# Editing an antibody against an acyl carrier protein

The starting design was an antibody Fv, a pair of heavy-chain and light-chain variable domains, set against the helices and loops of an acyl carrier protein from Streptomycetaceae. Nothing here was measured: every structure and every effect is a prediction.

The target: MTETRNEVTRPSMTREEIVRALSDIVRDVTDLPSERIDENKAFVADLELDSLRMVQIVVAAEDRFGVTISEEKAWELRTVADAVTWIQDALEPAATHPEHRSRTAGPATSPATGDDR

The starting design: VH: QVQLVQSGAEVKKPGSSVKVSCKASGYNFTRYGTHWVRQAPGQGLEWMGIIIVGLGTLYYNQRFKGRVTITADESTSTAYMELSSLRSEDTAVYYCARSRLLMLELGYWGQGTLVTVSS VL: DIVMTQTPLSLSVTPGQPASISCRSSQSVLMGGNNNMLHWYLQKPGQSPQLLIYKASNRYSGVPDRFSGSGSGTDFTLKISRVEAEDVGVYYCMQMVQSPFTFGQGTKLEIK

In silico complex, binder last:
């Protein structure tokens, strides 16, 4: 196998890579042991995260993954798996389906209506 | 347009309680944090706490532990802050403010409510 | 609690001249890689505070471009390139990285 044969592959993050990165964020924010954090855990119900911790996770995830999570979307991402799936979709190249790009046009999200007064 | 309108000024005696209201309009009240911030005469700003109705979230600055109660009425889009066991040093203007993205920057502020505690 | 320290506490400026206000936190206000949870407010005489700069360097909507913010971690600066009469008031920095959220003591800006 030669270098010329394998050029220009731009793989997106795998689901496993996203799970690990998001779990690291949750651990850094909460000091929870890594074994308590897996895809099936609900942020509030299982990990017992309060809204300050949730804001910290959202901000860190936006920075780490280069995505924008609206207020509405943050509400909809109840489990680690929900967040991982959404991030995975948001990171997919435009060649797949652009409506799931990193943007969240959640209706009530509109700090956009007044945030730039 | 986003608006926060607070209840009027109050004069209270030491040892009593005060309850200040903050009526929100122009946005989905349950989806945003409502903060309370106070300012004593000639002094700076002091954060008191936050409520986020849609998340069932309620935080207090521990400095006010046991004296502050923050509530909301979703049906009227109104937040309330009650401060009990009032002392003269509680004389201040009390502000409500709305955060963006849960608990981020305070982009919208109420007009303030003066509470005077004197004998 | 994160203590926010502003300097100077008072500033008199000739119209058209620059002004600079420093804010230092006792702990880092950085959240995630590059998110400095440090905001600047102006409280004009007799008014509620109004947001000027969010996350250290982002100008809020409607804020003139003569206002700019810089800094990271624990040391932040608000600059006004040419002070105008409408800029009079008290300037506050605020951290929102850790509860309880805390403000600096304020910097009063006056016109000479």
């Amino acid at each position: 196998m030669t270098e010329t044969r394998n050029e220009v592959t731009r793989p997106s993050m795998t689901r496993e890579e996203i799970v690990r990165a998001l779990s690291d964020i949750v651990r850094d924010v909460t000091d929870l042991p890594s074994e308590r954090i897996d895809e099936n855990k609900a942020f509030v119900a299982d990990l017992e995260l309060d809204s300050l911790r949730m804001v910290q996770i959202v901000v860190a995830a936006e920075d780490r993954f280069g995505v924008t999570i609206s207020e509405e979307k943050a509400w909809e991402l109840r489990t680690v798996a929900d967040a991982v799936t959404w991030i995975q979709d948001a990171l997919e190249p435009a060649a797949t389906h652009p409506e799931h790009r990193s943007r969240t046009a959640g209706p009530a999200t509109s700090p956009a209506t007044g945030d730039d007064r | 347009q986003v608006q926060l309108v607070q209840s009027g000024a109050e004069v209270k005696k030491p040892g009593s309680s005060v309850k200040v209201s903050c009526k929100a309009s122009g946005y989905n009240f349950t989806r945003y944090g409502t903060h309370w911030v106070r300012q004593a005469p000639g002094q700076g700003l002091e954060w008191m706490g936050i409520i986020i109705v849609g998340l069932g979230t309620l935080y207090y600055n521990q400095r006010f532990k046991g004296r502050v109660t923050i509530t909301a009425d979703e049906s009227t889009s109104t937040a309330y802050m009650e401060l009990s066991s009032l002392r003269s040093e509680d004389t201040a203007v009390y502000y409500c403010a709305r955060s963006r993205l849960l608990m981020l920057e305070l982009g919208y502020w109420g007009q303030g409510t003066l509470v005077t505690v004197s004998s | 609690d994160i203590v926010m320290t502003q300097t100077p506490l008072s500033l008199s400026v000739t119209p058209g001249q620059p002004a600079s206000i420093s804010c230092r936190s006792s702990q880092s206000v950085l959240m995630g890689g590059n998110n400095n949870m440090l905001h600047w407010y102006l409280q004009k005489p007799g008014q509620s505070p109004q947001l000027l700069i969010y996350k250290a360097s982002n100008r809020y909507s409607g804020v003139p471009d003569r206002f700019s913010g810089s800094g990271s971690g624990t040391d932040f600066t608000l600059k006004i390139s040419r002070v105008e009469a409408e800029d009079v008031g008290v300037y506050y920095c605020m951290q929102m990285v850790q509860s309880p959220f805390t403000f600096g003591q304020g910097t009063k800006l006056e016109i000479k």

Residues are numbered sequentially along each chain. Heavy-chain CDR-H3 lay across target S51, L52, V55 and E71, while CDR-H2 reached target D50, S51, L52 and W75. Light-chain CDR-L1 met target Q56, V59 and D63, and both chains touched R117 at the end of the target's tail. This design was the first baseline, the best design so far, against which a new variant was judged.

## 1. Light-chain Y60E

Light-chain Y60, in CDR-L2, rested against target R117, and Y60E replaced its ring with an acidic side chain. The modelled interaction got weaker, so the tyrosine stayed. The variant could not be placed reliably on the target. Glutamate can pair with arginine, but a broad aromatic face may have served better here.

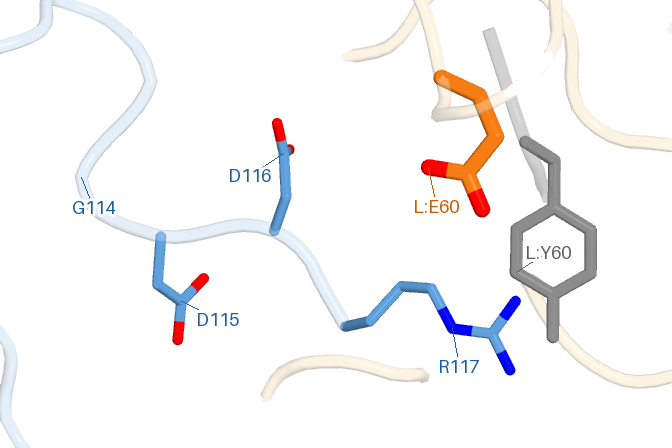
Light-chain Y60E beside target D116 and R117, with the old side chain gray, the new one orange and target residues blue. Throughout, dashed lines are the polar contacts of just the one model drawn; the description keeps to bonds found in a majority of the models.

## 2. Heavy-chain G54F

In CDR-H2, heavy-chain G54 only grazed target W75, and G54F gave it an aromatic ring. This weakened the modelled interaction and was dropped. No dependable arrangement emerged; perhaps the ring lacked room, or the loop needed glycine's flexibility.

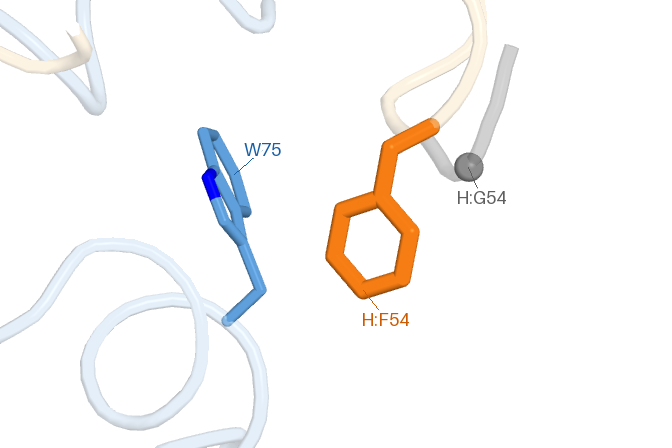
Heavy-chain G54F next to target W75.

## 3. Heavy-chain L101N

Heavy-chain L101, in CDR-H3, lay against target E71 and hydrogen-bonded to it through the backbone. L101N substituted a polar side chain of similar size. The modelled interaction came out weaker, and the baseline held. The new contacts were uncertain, but since asparagine keeps the same backbone groups, the loss of hydrophobic surface was a plausible cause.

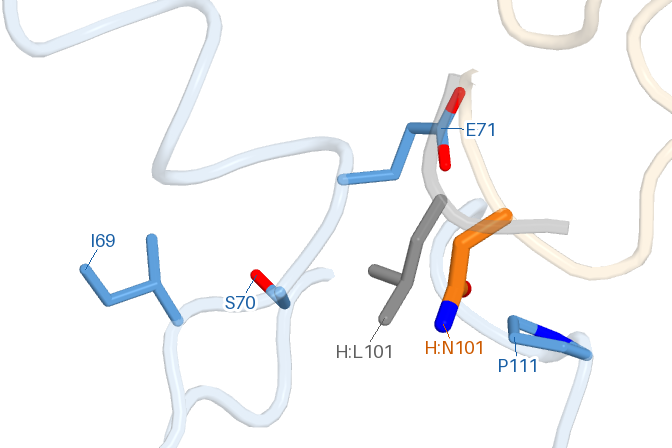
Heavy-chain L101N, laid onto the baseline's pose, near target I69, S70 and E71.

## 4. Heavy-chain M103R

Further along CDR-H3, heavy-chain M103 touched target S51 and L52, and M103R brought in a positive charge. The modelled interaction grew stronger, making this variant the baseline. The arginine made only glancing contact with target E71, too little to explain the gain. General attraction to an acidic surface may have contributed.

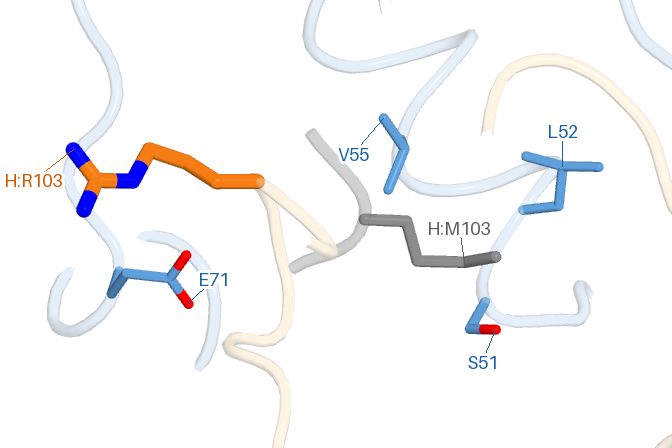
Heavy-chain M103R with target S51, L52, V55 and E71.

## 5. Heavy-chain L104P and E105P

Heavy-chain L104 leaned on target V55, while its neighbour E105 had no lasting contact with the target. L104P and E105P put consecutive prolines into CDR-H3. The modelled interaction became far weaker, and both edits were discarded. The variant found no convincing placement. Proline restricts the backbone and removes its amide hydrogen, so the loop may have been distorted, though neither edit could be blamed alone.

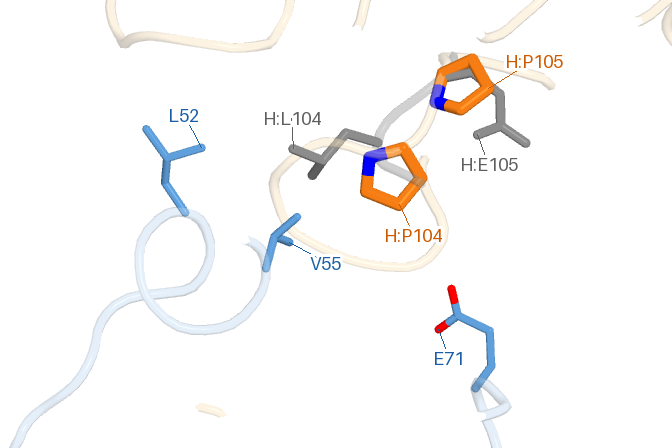
Heavy-chain L104P and E105P, laid onto the baseline's pose, near target L52, V55 and E71.

## 6. Heavy-chain L102H

Heavy-chain L102, in CDR-H3, nestled among target V58, E71 and A74, with a backbone hydrogen bond to E71. L102H exchanged it for a polar ring. The result was a much weaker modelled interaction, and leucine was retained. Where the histidine would sit was unclear, but it probably suited the nonpolar valine and alanine poorly.

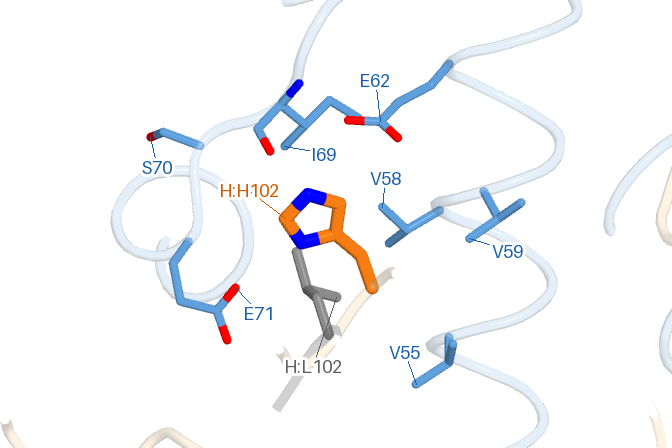
Heavy-chain L102H among target V55, V58, I69 and E71.

## 7. Heavy-chain L101I

In the current baseline, heavy-chain L101 lay against target W75 and kept its backbone hydrogen bond to E71. L101I moved the side chain's branch closer to the backbone. The modelled interaction strengthened, and the edit was carried forward.

Isoleucine preserved both contacts and added a backbone hydrogen bond to target S51. Heavy-chain T57 gained a hydrogen bond to that serine's backbone, and heavy-chain Y59 met target L52, although heavy-chain L104 left target V55. The altered branching may have settled the loops around S51 while keeping a compact hydrophobic group beside W75.

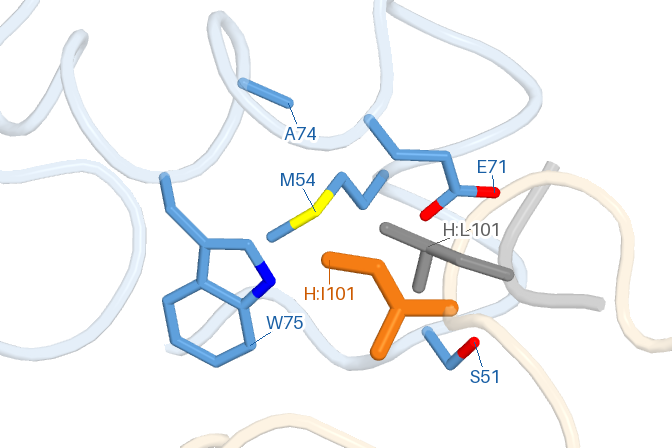
Heavy-chain L101I with target S51, E71 and W75.

## 8. Heavy-chain L55Y

Heavy-chain L55, in CDR-H2, contacted target S51, M54 and W75. L55Y made it larger and aromatic. With a weaker modelled interaction, this variant was set aside. Tyrosine touched the same residues, so the contacts offered no explanation; its rigid ring may simply have fitted less well.

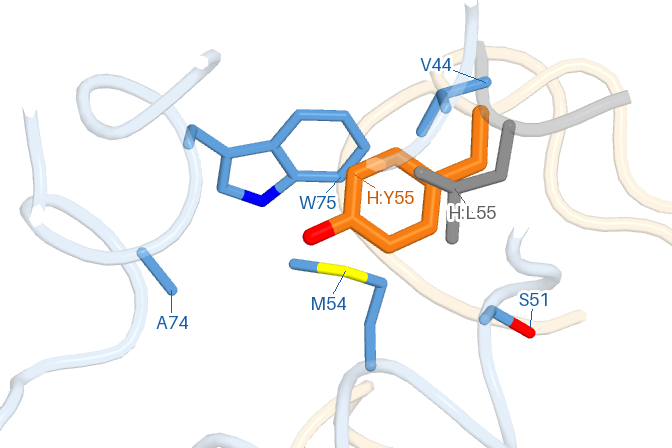
Heavy-chain L55Y against target S51, M54 and W75.

## 9. Light-chain G32L

Light-chain G32, in CDR-L1, brushed target V59 and D63, and G32L added a hydrophobic side chain. The modelled interaction weakened sharply, so glycine remained.

Leucine reached target I25 and A60, and the antibody shifted on the target. Some contacts formed, including heavy-chain L102 with target I69. Others disappeared: that leucine left target V55, heavy-chain Y59 lost its packing against target D50, and heavy-chain T57 traded its bond to the target S51 backbone for another to the same serine. Making room for the leucine apparently cost more than the new contacts returned.

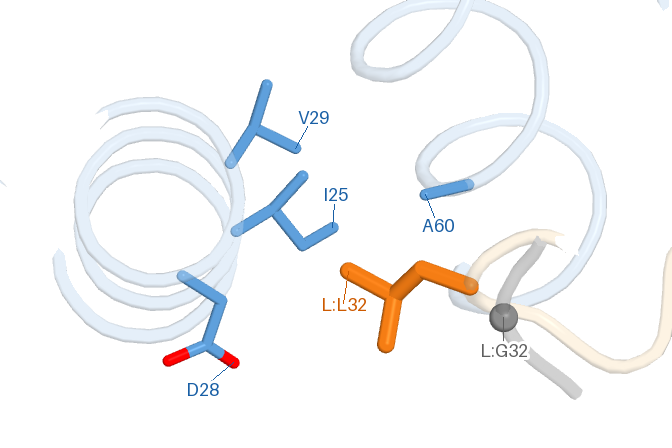
Light-chain G32L near target I25 and A60, with the old binder laid onto the new pose.

## 10. Heavy-chain I101Y

Heavy-chain I101 touched target W75 and made backbone hydrogen bonds to S51 and E71. I101Y introduced an aromatic ring. A far weaker modelled interaction followed, and the baseline kept isoleucine. The variant's position was unresolved. Taken with the asparagine result, this suggested a site suited to a hydrophobic side chain of moderate size.

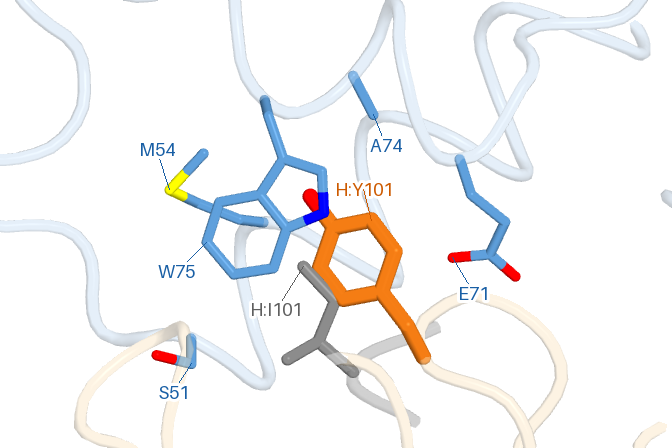
Heavy-chain I101Y beside target S51, E71 and W75.

## 11. Light-chain G33R and N35L

In CDR-L1, light-chain G33 made a backbone hydrogen bond to target D63, and light-chain N35 touched target V59. G33R and N35L were made together. They left the modelled interaction weaker, and neither was kept.

Arginine only skimmed D63, and the hydrogen bond was gone. The new leucine still met V59, now joined by light-chain M31, while heavy-chain L102 lost target V55. The missing bond may have mattered, but the two edits' effects could not be separated.

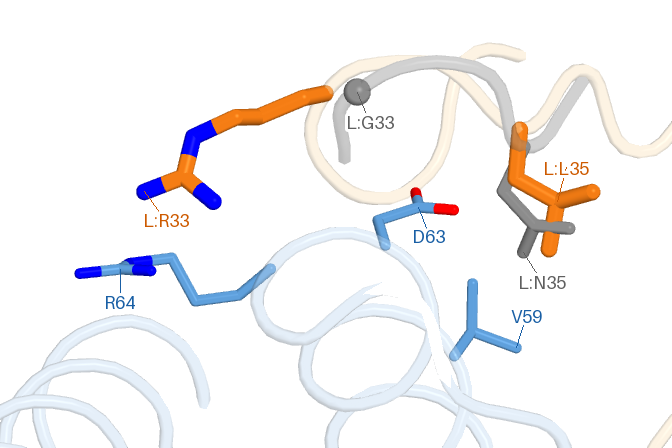
Light-chain G33R and N35L near target V59 and D63, with the old binder laid onto the new pose.

## 12. Heavy-chain L102H

By now heavy-chain L102 contacted target M54, V55, V58 and E71, still with its backbone bond to E71. L102H was tried in this setting. Once more the modelled interaction got far weaker, and the edit was rejected. There was no trustworthy structure to inspect, but the same result on two baselines supported the idea that this patch preferred a nonpolar partner.

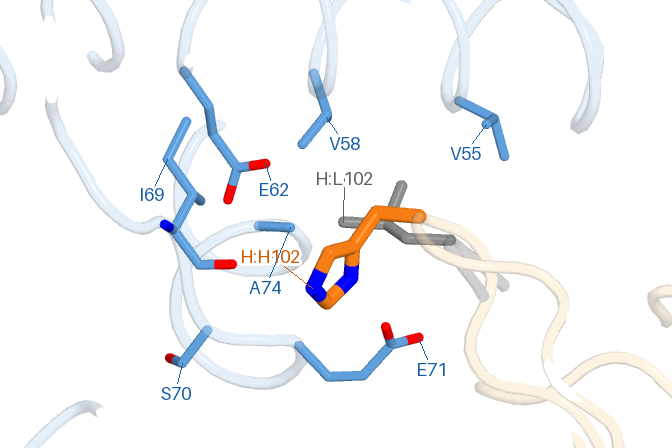
Heavy-chain L102H with target V55, V58, E71 and A74.

## 13. Light-chain S99W

Light-chain S99, in CDR-L3, scarcely reached target L52. S99W replaced it with the largest aromatic side chain. The modelled interaction became stronger, and tryptophan joined the baseline.

It lay against target D50 and L52 and hydrogen-bonded to D50. Heavy-chain Y59 gave up target L52, and heavy-chain L102 lost target V55. Tryptophan probably suited this mixed surface because its rings can cover a leucine while its NH donates a hydrogen bond.

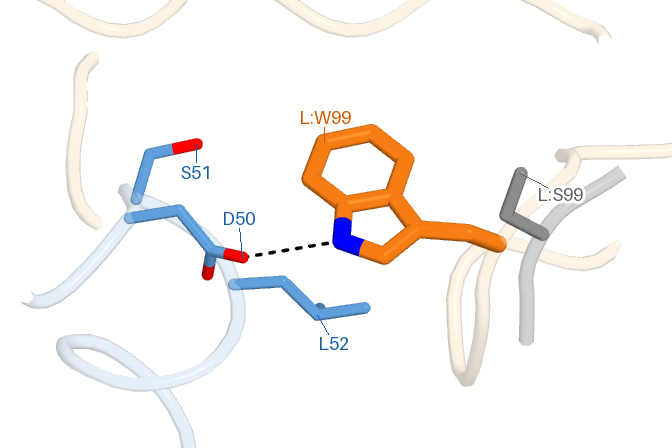
Light-chain S99W beside target D50, S51 and L52.

## 14. Heavy-chain I101L and E105I

Heavy-chain I101 touched target W75 and bonded through its backbone to E71, while heavy-chain E105 still had no stable partner on the target. I101L restored the original leucine, and E105I replaced an acid with a hydrophobic group. Together they made the modelled interaction stronger, and both were kept.

Leucine held the same contacts, and I105 met target D116. Heavy-chain I52 gained contact with target W75, while heavy-chain R98 lost its salt bridge to target D116. Removing a negative charge near the tail's aspartates may have helped, but E105I was never tested alone.

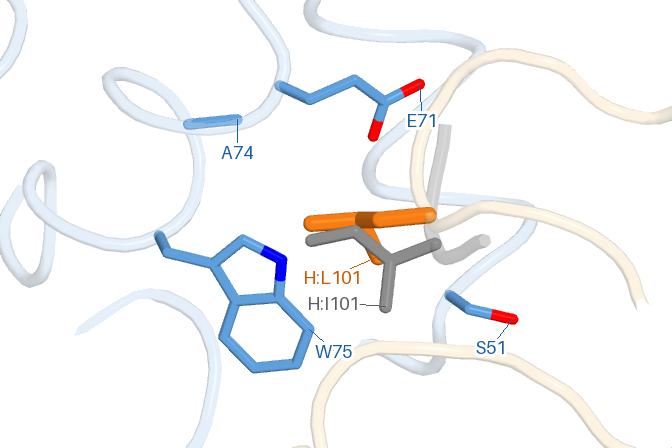
Heavy-chain I101L with target S51, E71, A74 and W75.

## The resulting design and what the target favored

That last variant was the best overall, with a far stronger modelled interaction than the start and a confidently predicted interface. It carried heavy-chain M103R and E105I and light-chain S99W.

The final design: VH: QVQLVQSGAEVKKPGSSVKVSCKASGYNFTRYGTHWVRQAPGQGLEWMGIIIVGLGTLYYNQRFKGRVTITADESTSTAYMELSSLRSEDTAVYYCARSRLLRLILGYWGQGTLVTVSS VL: DIVMTQTPLSLSVTPGQPASISCRSSQSVLMGGNNNMLHWYLQKPGQSPQLLIYKASNRYSGVPDRFSGSGSGTDFTLKISRVEAEDVGVYYCMQMVQWPFTFGQGTKLEIK

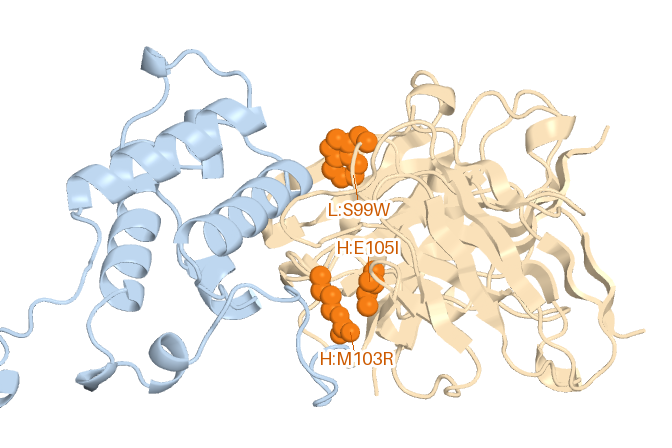
The whole final complex, with the target pale blue, the binder pale orange and side chains that differ from the start as orange spheres.

The predictions favored an interface built around aliphatic side chains in CDR-H3. Heavy-chain L102 sat against target V55, V58 and A74, and leucine or isoleucine at heavy-chain 101 met target W75, with heavy-chain L55 alongside. In the final design, heavy-chain residues 101 to 103 all made backbone hydrogen bonds to target E71, and arginine was preferred to methionine at 103.

Around that centre, the predictions favored tryptophan at light-chain 99 for target D50 and L52. The target's acidic tail was met by heavy-chain R98, R100, I105 and Y108 and by light-chain Y60, where tyrosine did better than glutamate.

They argued against polar or aromatic replacements at heavy-chain 101 and 102, tyrosine at heavy-chain 55, and paired prolines in CDR-H3. They also favored leaving the glycines in CDR-H2 and CDR-L1 alone, since every variant that enlarged one had a weaker modelled interaction.